The target is a DUF3283 domain-containing protein from Chromatiaceae.

Target sequence: MNLCQLPKEQQEMAAAETLACFWLYQKRAGKMNRLAIQNKLADMPEKQREQHRAALNKYRNDFGEGKA

Starting nanobody, numbered sequentially along the chain: QVQLVESGGGVVQTGDSLMLSCTVSGHTSDIIFMGWFRQTPRKQREFVAAIMAKDGSRIYGNSVKGRFTVSRDNAKNMVYLRMNSLKPEDTAVYFCAVLGLRTGRSGDLEPEAYWGQGTQVTVSS

Modelled complex:
Amino acid sequence: MNLCQLPKEQQEMAAAETLACFWLYQKRAGKMNRLAIQNKLADMPEKQREQHRAALNKYRNDFGEGKA
Amino acid sequence: QVQLVESGGGVVQTGDSLMLSCTVSGHTSDIIFMGWFRQTPRKQREFVAAIMAKDGSRIYGNSVKGRFTVSRDNAKNMVYLRMNSLKPEDTAVYFCAVLGLRTGRSGDLEPEAYWGQGTQVTVSS
Repeated sequence: MNLCQLPKEQQEMAAAETLACFWLYQKRAGKMNRLAIQNKLADMPEKQREQHRAALNKYRNDFGEGKA
Repeated sequence: QVQLVESGGGVVQTGDSLMLSCTVSGHTSDIIFMGWFRQTPRKQREFVAAIMAKDGSRIYGNSVKGRFTVSRDNAKNMVYLRMNSLKPEDTAVYFCAVLGLRTGRSGDLEPEAYWGQGTQVTVSS
């Protein structure tokens, strides 16, 4: 299946997952913090905010932080 | 305009190695990171690996850590995924993904994601 032929919403979710991985990496590296991420989410329309929050939650444990 | 073309997929046996390549073309000076995602037969998408353009740092998903290696050839604008000790659960369509910068509405640079068309990897027992 070719990703560029997926429904628009699935393409948007893939993009949100890509950005989430970058933000989580930056957070682990000390170049981004929770407040900065929350501010970026707050600047988004509600649908995009939900998509990006879901992506962040999905990948939260993949970037070496472990549990709280 | 960033364009991504994956290659190197195929059918292999459990325990085999395989290397995927991704050619990145277009205006590449704006790339933040390059990496790989995969979508399994159940259509669950997961992060595989990425390399940061600025400092070369490599990140791996938990399911592939220790088995897969991501690397980059800046001179050829290519990113690679070397997959060792392949398992049936690695069967998926593998997508090259790039996070780049794009000029936003106010002239500020903002992140934008690009994905390739994908290449099939099938691991038989």

All structures and effects described here come from a structure prediction model, not from measurement, and real binding may differ.

## Round 1

Phe33Tyr + Pro111Leu decreased predicted affinity relative to the starting design, which remained the parent. The nanobody's Phe33, in CDR1, had packed against the target's helical residues Thr18 and Phe22, while Pro111, in CDR3, had rested on target Leu19. The variant could not be placed confidently on the target. A new hydroxyl in a largely nonpolar contact might be costly, as might losing proline's restraint on the loop.

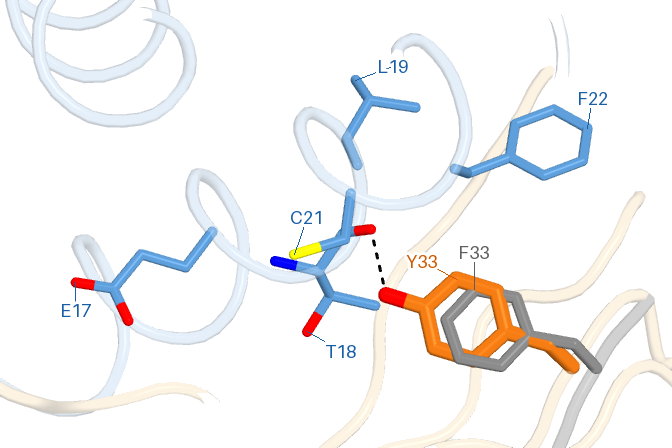
Phe33Tyr near target Thr18, Cys21 and Phe22, with the old side chain gray, the new one orange and target residues blue. In every panel, a dashed line is a polar contact in that particular model; the discussion ignores those that don't recur across predictions.

## Round 2

With Ser57Gly + Leu99Phe, predicted affinity decreased sharply, and the parent was kept. In CDR2, Ser57 had both hydrogen-bonded to and packed against target Tyr25. In CDR3, Leu99 had lain across target Thr18, Leu19 and Phe22. No reliable binding mode emerged. Glycine offers no side chain to the tyrosine, and a rigid phenyl ring may fit poorly where leucine sat, so either edit could have been responsible.

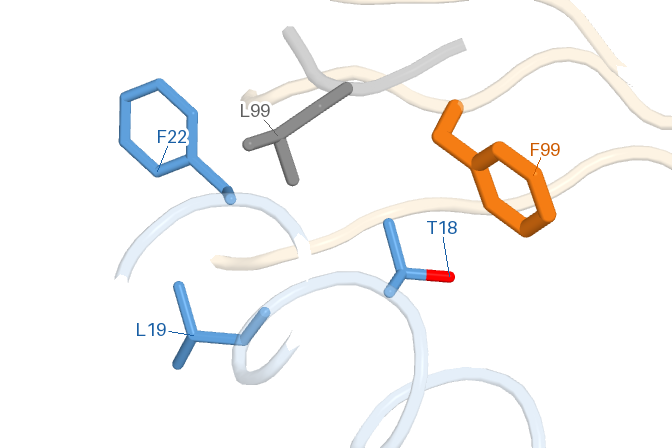
Leu99Phe beside target Thr18, Leu19 and Phe22.

## Round 3

Ser57Lys + Leu109Glu + Ala113Ile brought a large decrease in predicted affinity and was discarded. The binder's Ser57 had engaged target Tyr25, and its Ala113, in CDR3, had sat against target Ala15 and Thr18. Leu109, in the same loop, had no consistent contact. The model could not settle on a complex. Crowding is a plausible cause, since two small interface residues grew considerably.

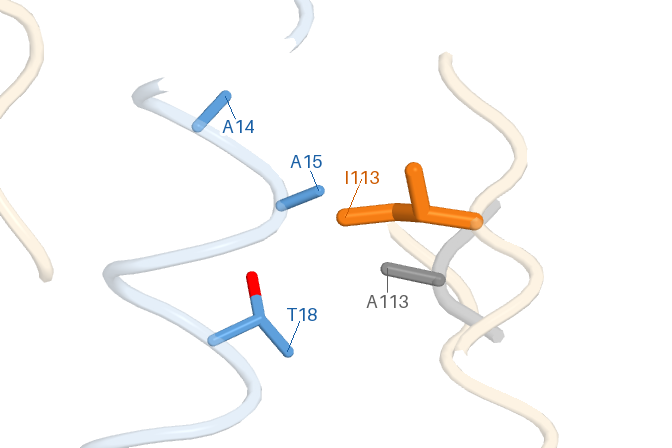
Ala113Ile facing target Ala14, Ala15 and Thr18.

## Round 4

Arg58Thr + Pro111Glu increased predicted affinity, and this design became the parent. The binder's Glu111 preserved proline's packing on target Leu19 and added a salt bridge to target Lys40. Glutamate can do both because its charged tip follows a short nonpolar stem. CDR2 position 58 had no stable contact before or after, and framework Phe47 lost a backbone hydrogen bond to target Tyr59. The salt bridge may have helped, but the two edits were not tested separately.

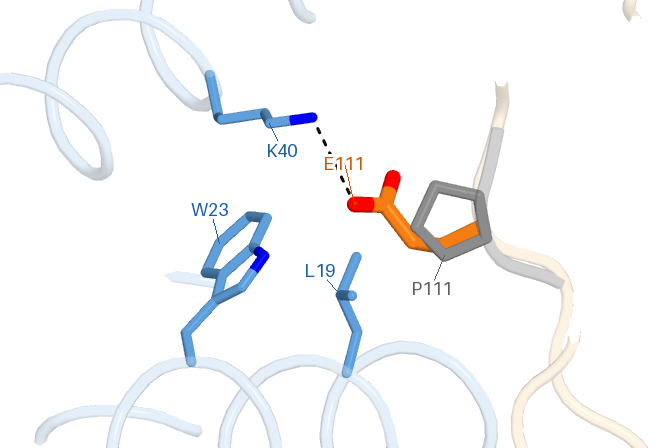
Pro111Glu with target Leu19, Trp23 and Lys40.

## Round 5

Predicted affinity increased again with Ser57Ala, which was carried forward. In the parent, the binder's Ser57 had hydrogen-bonded to target Tyr25. Alanine packed against that tyrosine instead, and Asp55, nearby in CDR2, gained a hydrogen bond to it. As a lone edit, Ser57Ala can take the credit. The likely explanation is a better division of labor, with a methyl group serving the tyrosine's nonpolar surface and a carboxylate meeting its polar needs.

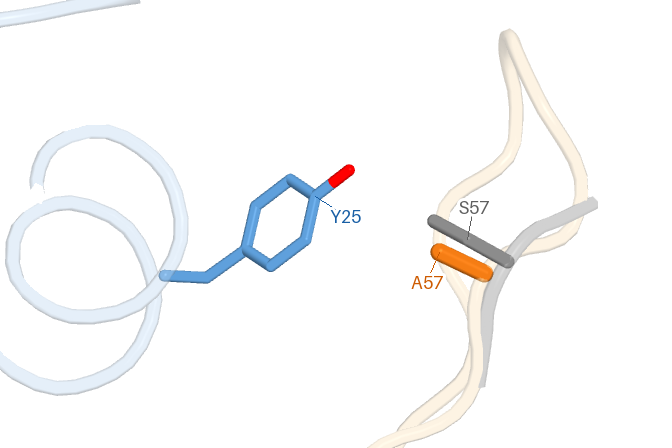
Ser57Ala next to target Tyr25.

## Round 6

Phe33Leu + Asp55Gln decreased predicted affinity substantially, leaving the parent in place. The binder's Phe33 had been covering target Thr18, Cys21 and Phe22, while Asp55 had combined its hydrogen bond to target Tyr25 with a salt bridge to Lys31, in a target loop. The variant's placement was uncertain. Leucine lacks the broad face of an aromatic ring, and neutral glutamine cannot form a salt bridge, so both contacts may have suffered.

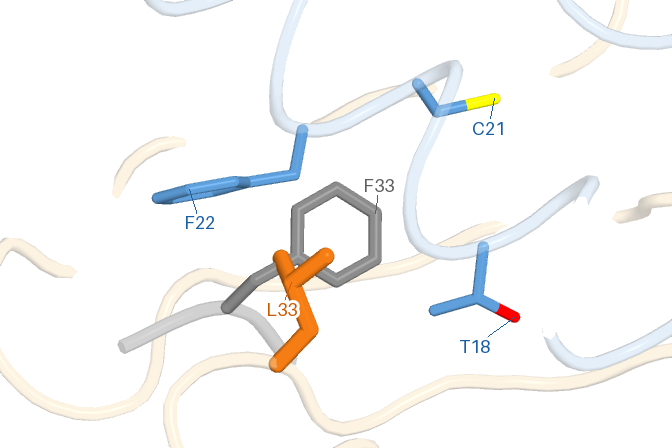
Phe33Leu against target Thr18, Cys21 and Phe22.

## Round 7

After Leu99Met + Glu111Val, predicted affinity decreased steeply, and neither edit was retained. The parent's Leu99 had packed on target Thr18, Leu19 and Phe22, and its Glu111 had reached target Leu19 and Lys40. No trustworthy complex was obtained. Methionine is hydrophobic, but its flexible, unbranched chain may not reproduce leucine's fit. Valine, meanwhile, has no charge to offer the lysine.

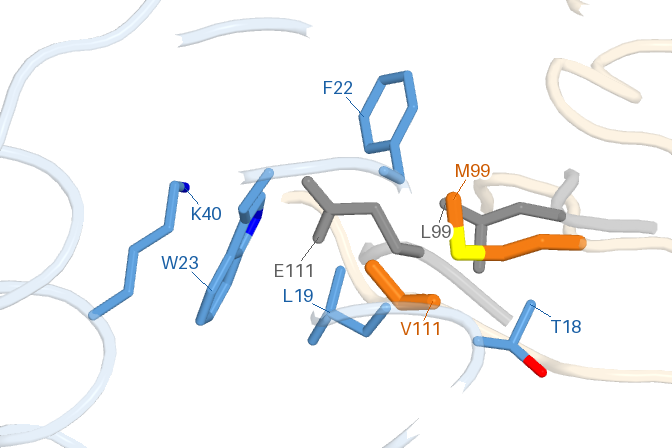
Leu99Met and Glu111Val among target Thr18, Leu19, Phe22 and Lys40.

## Round 8

For Phe33Tyr + Asp55Ser + Leu99Phe, the result was a large decrease in predicted affinity, so the parent stood. The binder's Phe33 and Leu99 had shared target Thr18 and Phe22, and Asp55 had held target Tyr25 and Lys31. The model found no convincing way to dock the variant. Altering both residues on the shared patch while removing a charge may have disturbed too much of the interface at once.

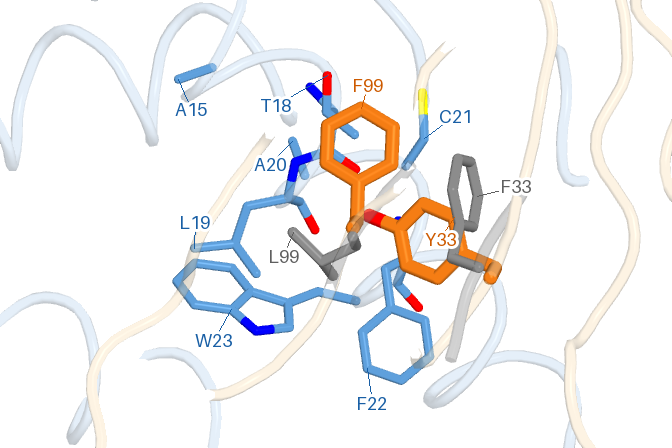
Phe33Tyr and Leu99Phe, overlaid on the parent's pose, near target Thr18, Leu19, Cys21 and Phe22.

## Round 9

Lys54Glu left predicted affinity essentially unchanged and was not adopted. The CDR2 lysine had been close to the like-charged target Lys31 in the starting design, but had no consistent contact in the current parent. Glutamate formed a salt bridge with Lys31. That this brought no clear gain may reflect the cost of drawing charged groups away from water, or the fact that the binder's Asp55 already paired with the same lysine.

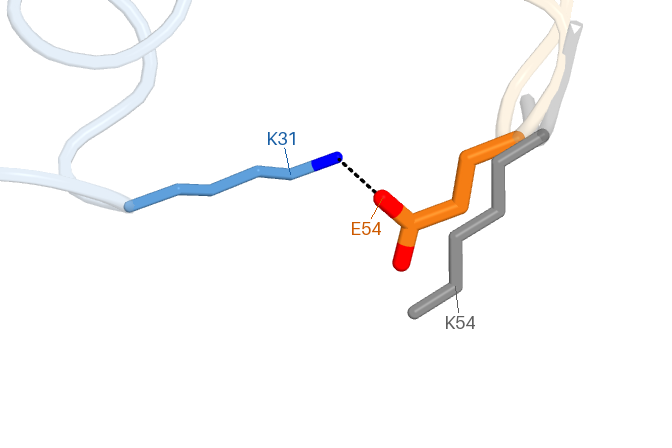
Lys54Glu near target Lys31.

## Round 10

Met34Leu + Lys54Glu + Gly100Ala increased predicted affinity, and all three edits passed into the new parent. The binder's Glu54 again formed a salt bridge to target Lys31, where lysine had made no lasting contact. Position 34 in CDR1 and position 100 in CDR3 had no steady contact either before or after.

Because Lys54Glu alone had been neutral, the gain probably required at least one of the other edits, though the contacts do not show why. Both adjoin interface residues, Phe33 and Leu99, and might have steadied them. Alanine, for instance, allows a backbone less freedom than glycine.

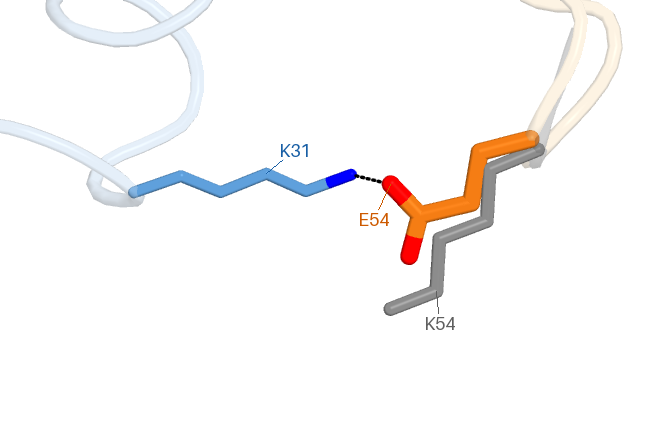
Lys54Glu alongside target Lys31.

## Round 11

Predicted affinity decreased markedly with Phe33Ile + Ala97Gly + Ala113Met, and the parent was retained. All three binder positions had met target Thr18: Phe33 while also covering Cys21 and Phe22, Ala113 while also touching Ala15, and Ala97, at the base of CDR3, only lightly. The variant had no dependable pose. Shrinking two side chains and lengthening another may have spoiled the fit around the target threonine.

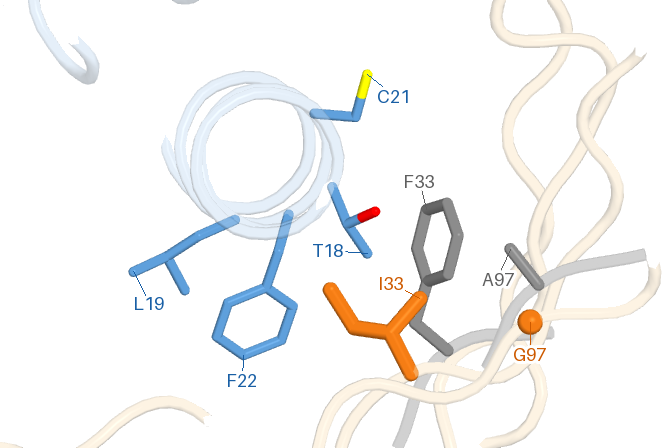
Phe33Ile and Ala97Gly around target Thr18, Leu19, Cys21 and Phe22.

## Round 12

Asp55Tyr + Leu99Glu was set aside after a large decrease in predicted affinity. The parent had used Asp55 to engage target Tyr25 and Lys31, and Leu99 to cover target Thr18, Leu19 and Phe22. The new complex could not be modelled with confidence. The chemistry looks mismatched at both sites: an acid was removed from beside a lysine, and another was introduced against a mostly hydrophobic surface.

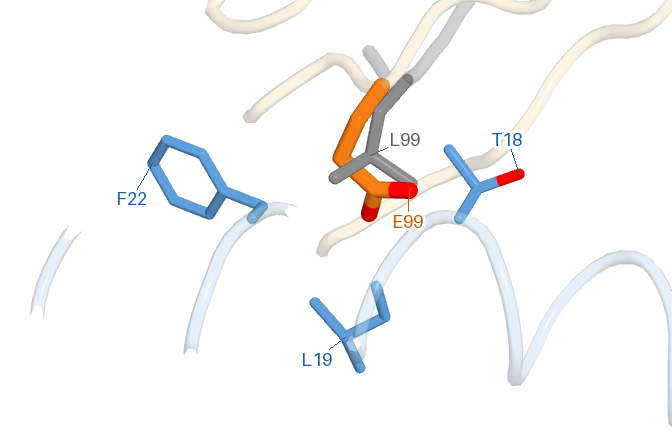
Leu99Glu facing target Thr18, Leu19 and Phe22.

## Round 13

Phe33Tyr + Leu99Ala + Ala113Val greatly decreased predicted affinity, and the parent stayed. The binder's Tyr33 kept target Thr18 and Phe22 but lost Cys21. Ala99 only grazed target Leu19, giving up leucine's packing on Thr18 and Phe22. Val113 added target Leu19 to its contacts with Ala15 and Thr18.

In the framework, Phe37 gained packing on target Glu17, and Arg45 was no longer close to the like-charged target Lys58, but Asn62 lost its hydrogen bonds to target Asn61 and Asp62. The thinner packing at binder positions 33 and 99 probably outweighed the gains.

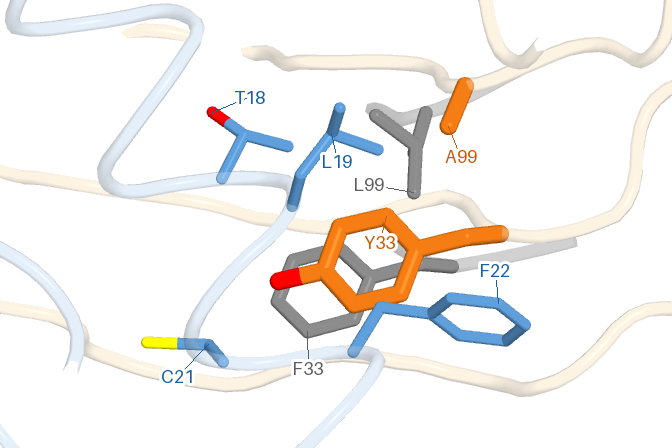
Phe33Tyr and Leu99Ala with target Thr18, Leu19, Cys21 and Phe22.

## Round 14

A large decrease in predicted affinity followed Ile32Met + Phe33Trp, which was not kept. Locally, little changed in CDR1: Met32 packed on target Phe22 as isoleucine had, and Trp33 still covered target Thr18, Cys21 and Phe22. In CDR2, however, both Asp55 and Ala57 lost contact with target Tyr25. Binder Arg45 also moved away from target Lys58. The reshaped CDR1, with its bulkier ring, may have shifted the nanobody, showing how an edit can preserve its own contacts while disrupting others.

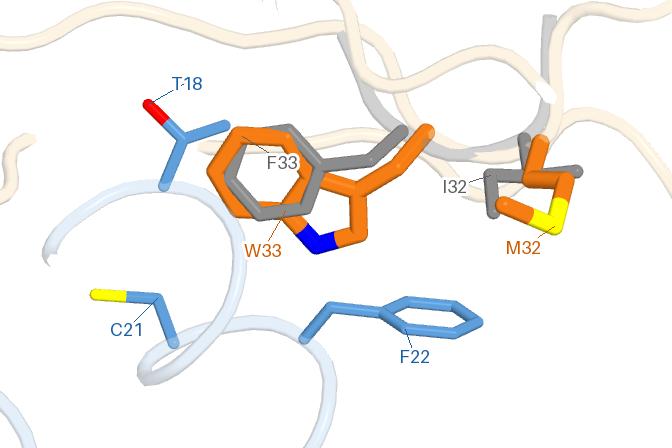
Ile32Met and Phe33Trp against target Thr18, Cys21 and Phe22.

## Round 15

With Ala97Asn + Glu111Ile, predicted affinity decreased heavily, so the parent was unchanged. The binder's Asn97 turned a glancing contact with target Thr18 into a hydrogen bond. Ile111 packed on target Leu19, as did Glu111, which in this parent no longer bridged to target Lys40.

Binder Ala113 lost its packing on target Thr18, however, and Asn62 lost a backbone hydrogen bond to target Asp62. As in round 13, binder Phe37 picked up target Glu17 and Arg45 drew away from target Lys58. The new hydrogen bond may have come at the expense of close packing, although Ile111 could also have contributed.

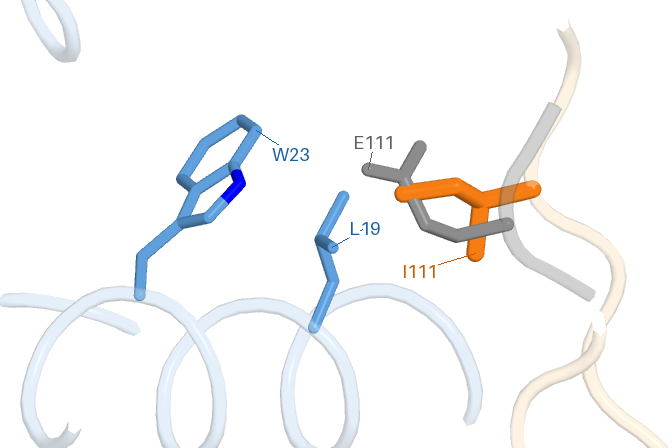
Glu111Ile beside target Leu19 and Trp23.

## Round 16

Ala100Ile + Gly104Leu + Glu111Pro made no appreciable difference to predicted affinity, and the parent was kept. CDR3 positions 100 and 104 made no persistent contact despite their larger side chains. Pro111 packed on target Leu19 just as glutamate had, while framework Gln117 lost its contact with target Asn2. The result suggests that a charge at binder position 111 was dispensable here, which cautions against crediting round 4 to the salt bridge alone.

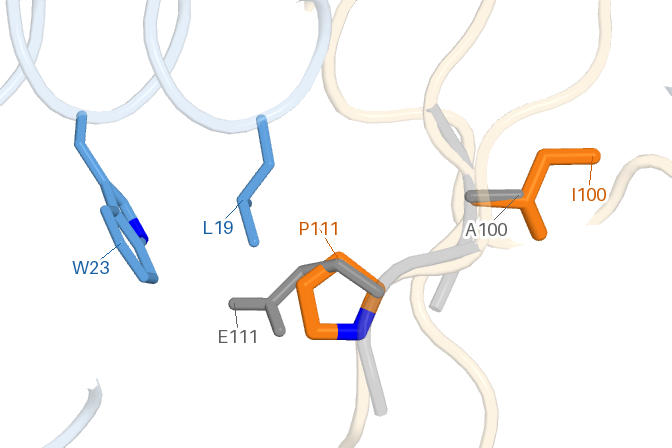
Glu111Pro and Ala100Ile, shown with target Leu19 and Trp23.

## Round 17

Phe33Leu + Leu99Tyr + Tyr114Gly decreased predicted affinity by a wide margin and was dropped. The binder's Phe33 and Leu99 had together covered target Thr18, Leu19, Cys21 and Phe22, whereas Tyr114, in CDR3, had no regular contact. The model gave no credible arrangement for the variant. Moving the aromatic ring from position 33 to position 99 may have left a gap at one site and crowded the other, and glycine may have loosened the loop.

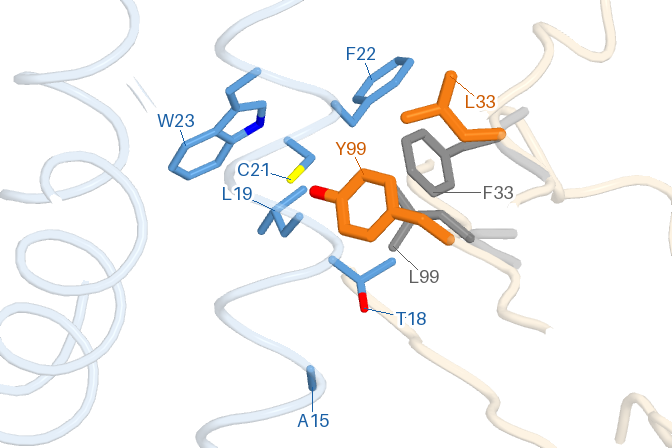
Leu99Tyr and Phe33Leu, superimposed on the parent's pose, near target Thr18, Leu19, Cys21 and Phe22.

## The best design and what the target wants

The round 10 design was the best overall, carrying Met34Leu + Lys54Glu + Ser57Ala + Arg58Thr + Gly100Ala + Pro111Glu. Its predicted affinity was far higher than that of the starting design, with moderate confidence in the modelled interface.

Final sequence: QVQLVESGGGVVQTGDSLMLSCTVSGHTSDIIFLGWFRQTPRKQREFVAAIMAEDGATIYGNSVKGRFTVSRDNAKNMVYLRMNSLKPEDTAVYFCAVLALRTGRSGDLEEEAYWGQGTQVTVSS

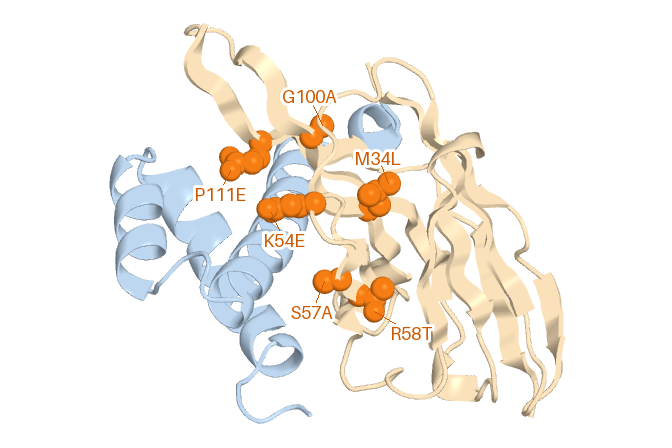
The whole final complex, with the target pale blue, the binder pale orange and side chains that differ from the start as orange spheres.

The predictions favor closely fitted nonpolar side chains over target Ala15, Thr18, Leu19, Cys21 and Phe22, chiefly the binder's Phe33, Leu99 and small Ala113, with Ile32 alongside. Every variant that altered position 33, 99 or 113 had lower predicted affinity, although each carried other edits too. At binder position 111, either glutamate or proline served to cover target Leu19.

Around target Tyr25 and Lys31, the predictions favor alanine at binder position 57 and aspartate at 55, with Met52 and Ile59 also packing on the tyrosine. Glu54 suited the lysine but gave no gain alone. The unedited framework supplied much of the remaining interface: Phe37 and Phe47 packed on target Cys21 and Tyr59, Arg45 paired with target Glu17, and Trp115 hydrogen-bonded to target Thr18.

The predictions argue against resizing or adding polarity to the binder's central packing residues, removing the charge at position 55, or pursuing an extra polar contact that disturbs the surrounding fit.